Biochemist: The starting design is an 86-residue minibinder against the PH domain of human SH2B adapter protein 3.

Target: EALKEAVLRYSLADEASMDSGARWQRGRLALRRAPGPDGPDRVLELFDPPKSSRPKLQAACSSIQEVRWCTRLEMPDNLYTFVLKVKDRTDIIFEVGDEQQLNSWMAELSECTG

Starting design: MSEKAEEYLDRLREILKERGDPAEVKSREVRSIFKEVLGEQAAIYFFYRLAEEKRLMPLKFEGREYPEIGIEVLSDETVRLRLVEQ

Folding the sequences together gives this model.
């Protein structure tokens, strides 16, 4: 069962997304426990559409390089956004509905990497 | 040259004409023009890259660079626009 999950909006921060005209998409982001090579680990999964049974992205906590708030330069009009940087993957920007959800995800993901 | 890219550059030229070259401008103002003219996804990508590079950058849109006007970051709230000699 998921330790934390929510339906939220996300955008891939890459040049291909810019050229495709892709917009904010809805997905379900879930943090769960899973068996790992050295015992239990935490895994972050993104599902799109939210009810999909297969994740679009699956990343062990150890592969998360950085989680941070977006700056006002990056997202002046979207108040509740954060960036996820995963090893060897395109960066992802997430937008949530309020400050509580934002702080909650930041706390969980920071603990995941730490 | 893309018609949208040209419109964006013209909007920035008007700012430079009004305020001088180079001009210090609120990042939100430039970001809003970018989003309005070139689209939200293009704005997300360009400003994400701009924030990480923090150096004078030309417009890049639809696989082309438009070097006539550069943007450099001064702070989260302020960018500097300048004409670039061709």
């Amino acid at each position: 069962e998921a330790l934390k999950e929510a339906v939220l909006r996300y955008s891939l921060a890459d040049e291909a997304s810019m050229d495709s005209g892709a917009r904010w998409q809805r997905g379900r982001l879930a943090l769960r426990r899973a068996p790992g090579p050295d015992g239990p680990d935490r895994v972050l999964e993104l599902f799109d559409p939210p009810k999909s049974s297969r994740p679009k992205l699956q990343a062990a906590c150890s592969s998360i390089q950085e989680v941070r708030w977006c700056t006002r330069l990056e997202m002046p009009d979207n108040l509740y956004t954060f960036v996820l940087k995963v090893k060897d993957r395109t960066d992802i920007i997430f937008e949530v509905g309020d400050e509580q959800q934002l702080n909650s995800w930041m706390a969980e993901l920071s603990e995941c990497t730490g | 040259m893309s018609e949208k890219a040209e419109e964006y550059l013209d909007r920035l030229r008007e700012i430079l004409k009004e305020r001088g070259d180079p001009a210090e401008v609120k990042s939100r103002e430039v970001r809003s023009i970018f989003k309005e003219v070139l689209g939200e996804q293009a704005a997300i990508y360009f400003f994400y890259r701009l924030a990480e590079e923090k150096r004078l950058m030309p417009l890049k849109f639809e696989g082309r660079e438009y070097p006539e006007i550069g943007i450099e970051v001064l702070s989260d709230e302020t960018v500097r626009l300048r004409l670039v000699e061709q």

How does it sit?

Structural biologist: All structures and outcomes here are computed, with no binder made or measured. The binder's third helix supplies most of the interface, laying Ile44, Tyr45, Phe47 and Tyr48 across a surface that includes target Ala13, Met18, Trp24, Leu73 and Met75. Its second helix reaches target Pro76 and Asp77.

Biochemist: What does Ile44Leu + Phe47Tyr do?

Structural biologist: Ile44 rests against target Trp24 and Met75, and Phe47 against target Leu73. Predicted affinity is much lower. No reliable binding pose emerges, perhaps because this nonpolar patch is sensitive to altered branching or an added hydroxyl.

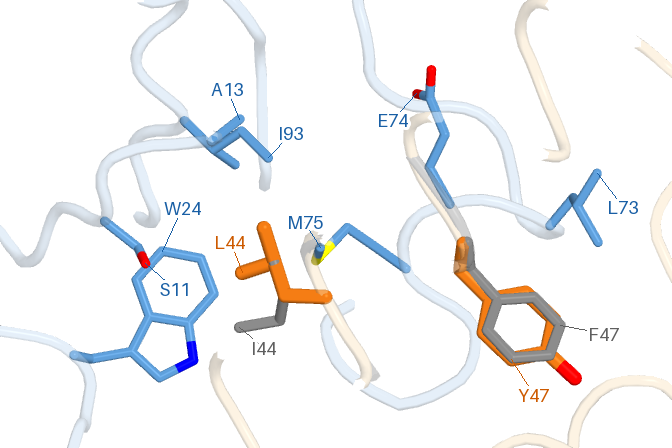
Ile44Leu + Phe47Tyr, old side chains gray and new ones orange, with target Trp24, Leu73 and Met75 in blue. Here and below, any dashes link polar atoms that lie close in one sampled model; only those that persist from model to model count as bonds in the text.

Biochemist: And Ala42Ile?

Structural biologist: Ala42 touches target Met18. The mutation is predicted to weaken binding. The binder's placement becomes uncertain, suggesting that a bulkier side chain fits poorly here.

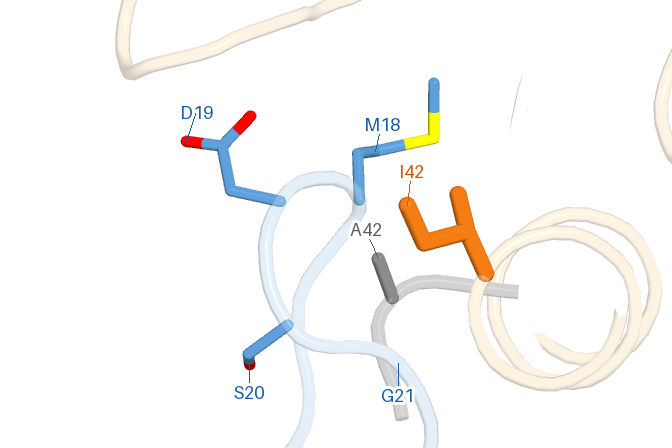
Ala42Ile beside target Met18 and Asp19.

Biochemist: What about Ala51Ser + Glu62Gln?

Structural biologist: Ala51, in helix 3, meets target Leu73 and Glu74, while loop residue Glu62 grazes target Asp19. Predicted affinity is much higher, making this the best design so far. Ser51 hydrogen-bonds to target Glu74, and Gln62 removes a negative charge near target Asp19. Either could contribute.

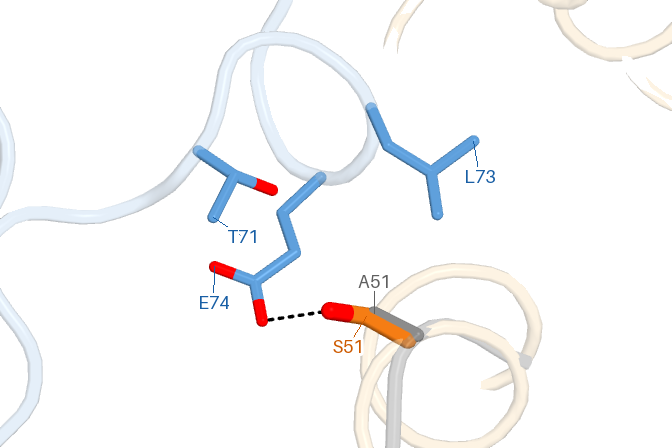
Ala51Ser beside target Leu73 and Glu74.

Biochemist: Building on that, Phe34Met?

Structural biologist: Phe34, in helix 2, makes no lasting contact with the target. The change is predicted to strengthen binding and is kept. Met34 makes none either. Binder Asp76 gains contact with target Arg72 and binder Gln41 loses target Arg23, which leaves the gain unexplained.

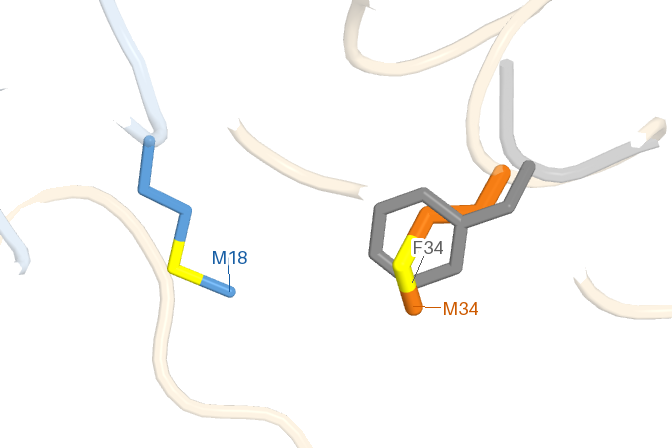
Phe34Met with target Met18.

Biochemist: How does Ala42Met + Lys60Arg + Phe61Ile + Asp76Ile fare?

Structural biologist: Ala42 and Phe61 touch target Met18, Lys60 skims target Glu15 and Met18, and Asp76 meets target Arg72 and Leu73. Predicted affinity is far lower. Arg60 forms a salt bridge with target Glu15, but Ile61 loses target Met18, Ile76 loses target Leu73, and binder Glu77 no longer pairs with target Arg72. Those losses may outweigh the new bridge.

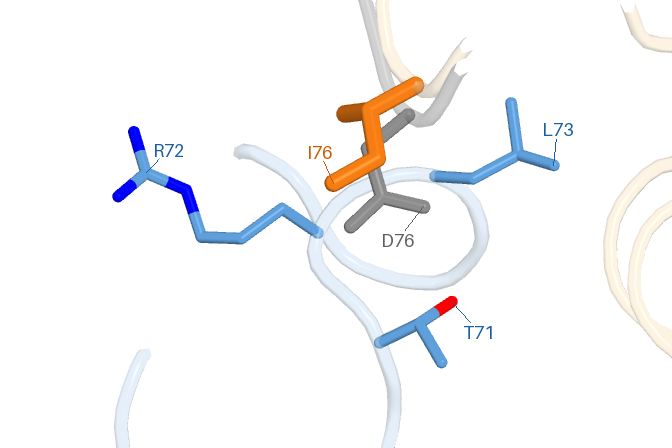
Asp76Ile near target Arg72 and Leu73.

Biochemist: And Ile44Arg alone?

Structural biologist: Ile44 covers target Trp24 and Met75, and this replacement is predicted to weaken binding greatly. Arg44 gives up both contacts and hydrogen-bonds to target Ser11, which binder Gln41 releases. A long, charged side chain apparently suits this greasy patch poorly.

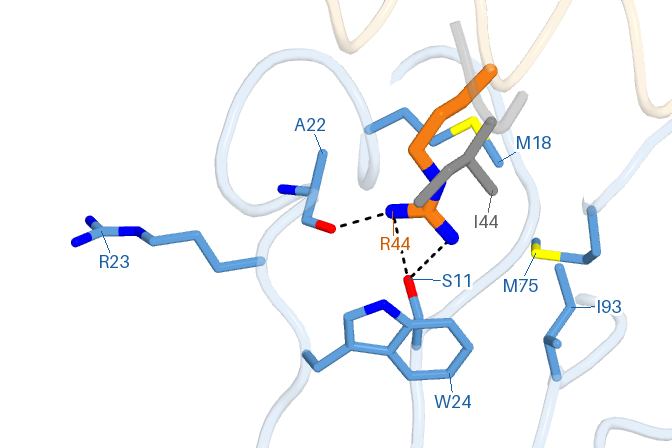
Ile44Arg among target Ser11, Trp24 and Met75.

Biochemist: What happens with Arg28Ser + Gln41Glu?

Structural biologist: Arg28 hydrogen-bonds to the backbone of target Pro76 and pairs with target Asp77; Gln41 hydrogen-bonds to target Ser11. The variant has much lower predicted affinity. All three interactions disappear, and Glu41's new bonds to the backbone of target Arg23 and Trp24 seem insufficient compensation.

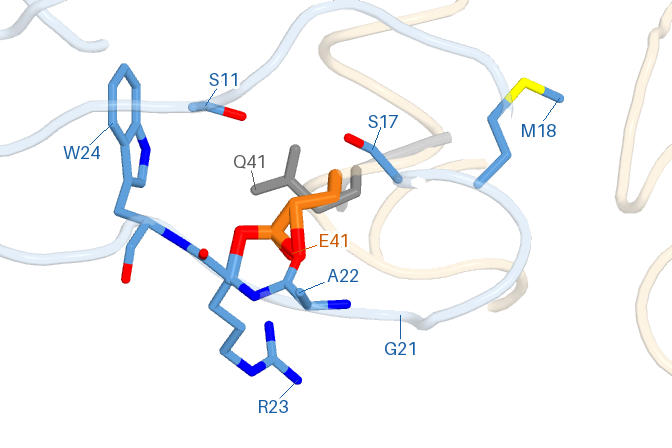
Gln41Glu near target Ser11, Arg23 and Trp24.

Biochemist: And with Met57Leu + Val73Ala?

Structural biologist: Loop residue Met57 has no consistent target partner, while Val73, on strand 2, leans on target Leu73. Predicted affinity is higher, so both mutations carry forward. Leu57 stays off the interface, Ala73 only brushes target Leu73, and binder Lys60 settles against target Glu15. The contacts offer no clear explanation.

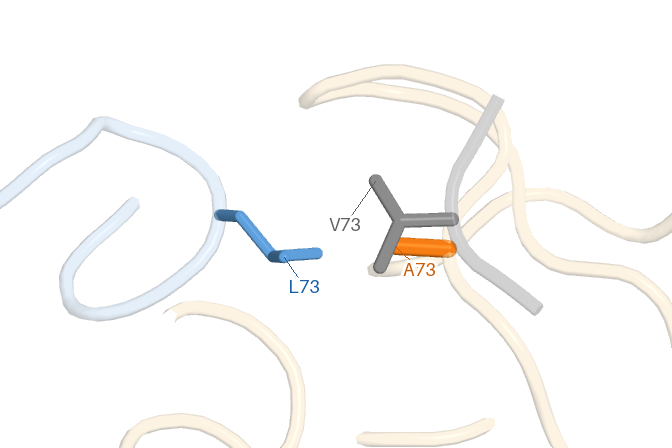
Binder Val73Ala beside target Leu73.

Biochemist: What does Glu52Trp + Gln62Leu do?

Structural biologist: Glu52 forms salt bridges with target Arg68 and Lys85, though target Glu74 and Asp91 lie close; Gln62 skims target residues 15 to 18. The pair is predicted to weaken binding sharply. Leu62 reaches target Met18, but Trp52 finds no stable partner, so the lost bridges are a likely cost.

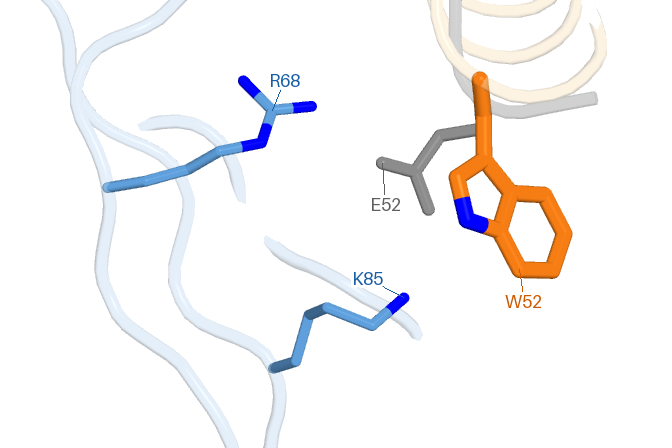
Glu52Trp with target Arg68 and Lys85.

Biochemist: How about Leu38Thr + Tyr48Leu + Lys60Tyr + Asp76Glu?

Structural biologist: Leu38 lies off the interface. Tyr48 contacts target Ala13 and Val83 and hydrogen-bonds to target Asp91, Lys60 pairs with target Glu15, and Asp76 meets target Arg72 and Leu73. Predicted affinity is much lower. Leu48 instead touches target Glu74 and Ile93, without the hydrogen bond, and Tyr60 trades the salt bridge for a hydrogen bond. Both changes may matter.

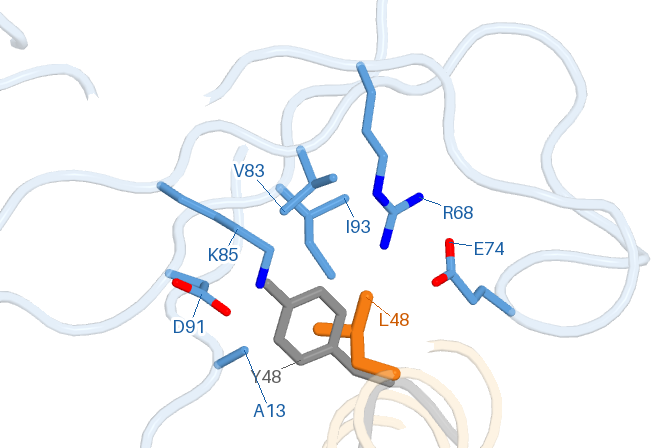
Tyr48Leu among target Ala13, Val83, Asp91 and Ile93.

Biochemist: And Lys60Tyr by itself?

Structural biologist: Lys60 offers target Glu15 an opposite charge. With tyrosine, predicted affinity is lower. The ring hardly reaches that glutamate, suggesting that the flexible, positive side chain is useful.

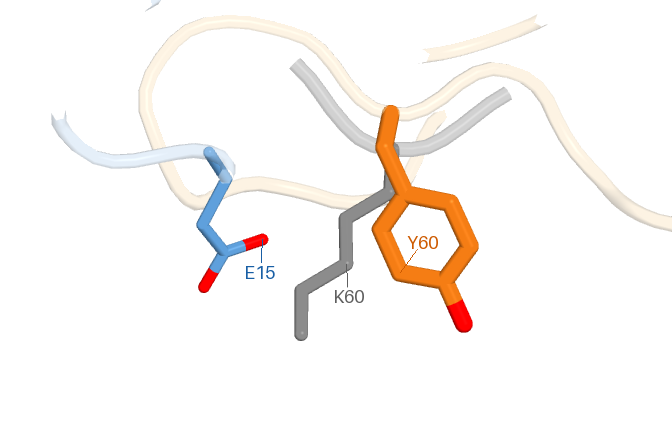
Lys60Tyr beside target Glu15.

Biochemist: What comes of Met34Leu + Val37Ala + Ser51Ala + Gln62Glu?

Structural biologist: Met34 and Val37 lack regular target contacts, Ser51 bonds to target Glu74, and Gln62 lightly touches target residues 15 to 18. This set is predicted to weaken binding greatly. Ala51 cannot make the side-chain hydrogen bond, and Glu62 puts negative charge near target Asp19, plausibly undoing the earlier gain.

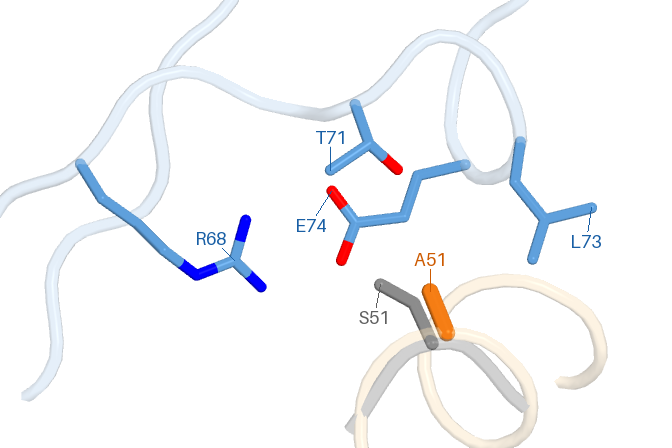
Ser51Ala near target Leu73 and Glu74.

Biochemist: And Ser51Arg + Gly63Tyr + Ser75Leu + Asp76Trp?

Structural biologist: Ser51 bonds to target Glu74 and the Gly63 backbone to target Glu15, while Ser75 and Asp76 border target Leu73. Predicted affinity is far lower. There is no dependable pose to inspect, though four larger side chains could crowd the interface.

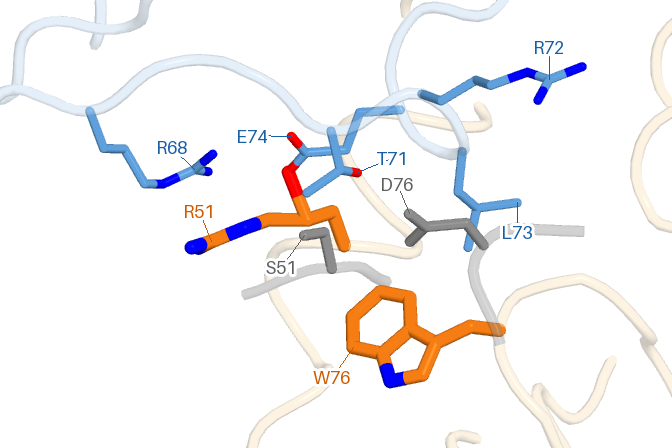
Ser51Arg + Asp76Trp around target Arg72, Leu73 and Glu74.

Biochemist: What about Tyr48Trp + Gln62Asn?

Structural biologist: Tyr48 spans target Ala13, Val83 and Asp91, whereas Gln62 makes only glancing contact. Much lower affinity is predicted. Asn62 remains peripheral, and Trp48 reaches target Ile93 but loses target Val83 and the bond to target Asp91. An aromatic ring alone may not be enough.

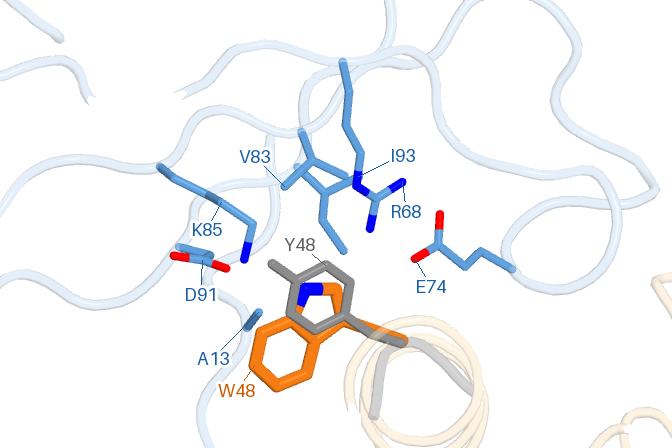
Tyr48Trp among target Val83, Asp91 and Ile93.

Biochemist: How does Lys26Pro + Arg31His + Phe61Met + Ile71Val do?

Structural biologist: Strand residues Lys26 and Ile71 sit off the interface. Arg31 touches target Pro76 and bonds to the backbone of target Glu74, and Phe61 now just grazes target Ala16. The combination is predicted to strengthen binding and becomes the best design so far. His31 keeps only the proline contact, Met61 lies against target Met18, and binder Lys35 gains a salt bridge with target Asp77. These additions may help, but no single mutation can be credited.

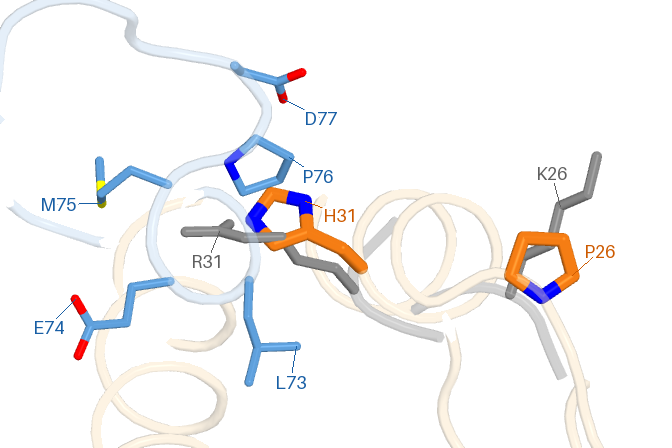
Arg31His + Lys26Pro with target Glu74, Pro76 and Asp77.

Biochemist: And Arg28Leu + Tyr45Glu?

Structural biologist: Arg28 holds target Pro76 and Asp77, and Tyr45 covers target Ala13, Asp14, Glu15 and Met18. Predicted affinity is much lower. Leu28 still touches the proline but loses both polar interactions. Glu45 retains only target Met18, and its charge probably suits that acidic stretch poorly.

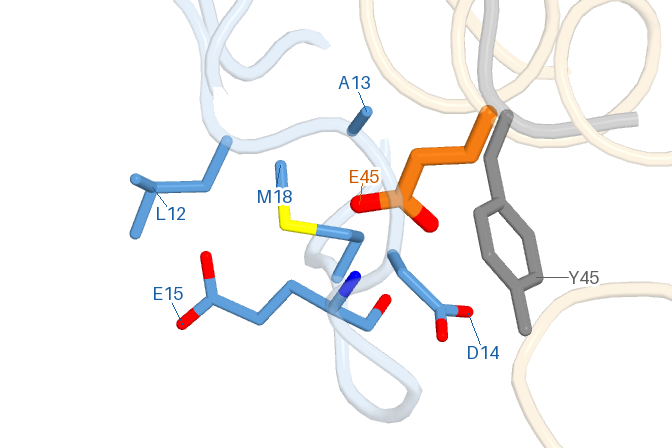
Tyr45Glu beside target Asp14, Glu15 and Met18.

Biochemist: What of Ala42Phe + Phe47Tyr + Met61Glu + Glu77Asn?

Structural biologist: Ala42 and Met61 share target Met18, Phe47 meets target Leu73, and Glu77 now has no lasting partner. These changes are predicted to weaken binding substantially. Phe42 and Tyr47 keep those partners, but Glu61 loses contact. Bulk or charge beside the target's methionine could be responsible.

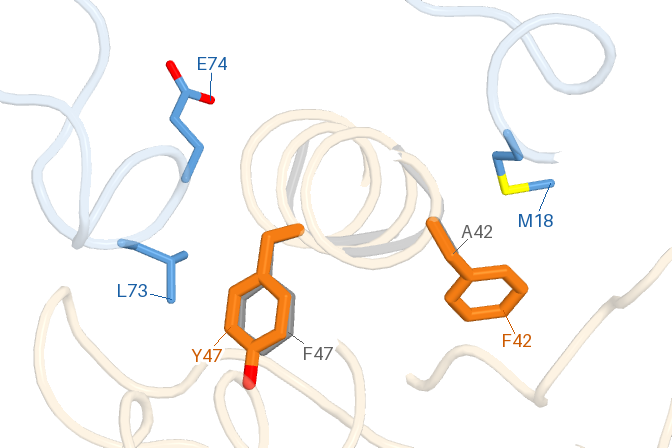
Phe47Tyr + Ala42Phe with target Met18, Leu73 and Glu74.

Biochemist: And Ser51Ala + Met61Phe?

Structural biologist: Ser51 bonds to target Glu74, and Met61 rests on target Met18. Restoring both starting residues gives far lower predicted affinity. Ala51 touches target Leu73 and Glu74 without the hydrogen bond, and Phe61 makes no persistent contact, suggesting that at least one lost interaction matters.

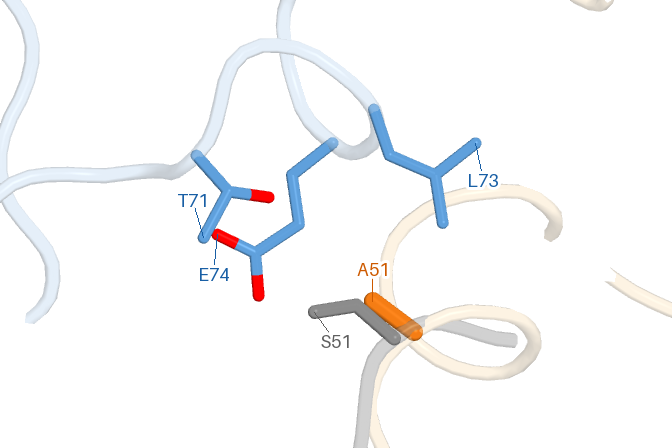
Ser51Ala beside target Thr71, Leu73 and Glu74.

Biochemist: Which design is best overall?

Structural biologist: The one carrying Lys26Pro + Arg31His + Phe34Met + Ala51Ser + Met57Leu + Phe61Met + Glu62Gln + Ile71Val + Val73Ala. Its predicted affinity is much higher than the starting design's, and its interface is confidently modelled.

Final design: MSEKAEEYLDRLREILKERGDPAEVPSREVHSIMKEVLGEQAAIYFFYRLSEEKRLLPLKMQGREYPEIGVEALSDETVRLRLVEQ

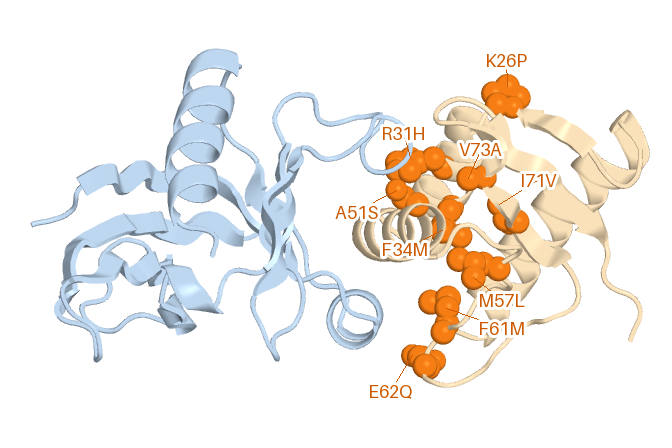
The final complex, target pale blue and binder pale orange, with side chains that differ from the start as orange spheres.

Biochemist: So what does this target want from a binder?

Structural biologist: The predictions favor a third helix with small Ala42 beside target Met18, nonpolar Ile44 on target Trp24 and Met75, Phe47 on target Leu73, and tyrosines at 45 and 48, the latter bonding to target Asp91. Around that core, they favor matched polar groups: Gln41 for target Ser11, Ser51 for target Glu74, Glu52 for target Arg68 and Lys85, and Arg28 for target Asp77. In the binder's loop, they prefer positive Lys60 near target Glu15, flexible Met61 on target Met18, and neutral Gln62 near target Asp19.

They disfavor bulk at binder position 42, arginine at 44, acids at 45 or 62, and replacements that sacrifice those polar pairings. Among these positions, only 42, 44 and 60 are mutated alone, so the other preferences are inferred from combinations.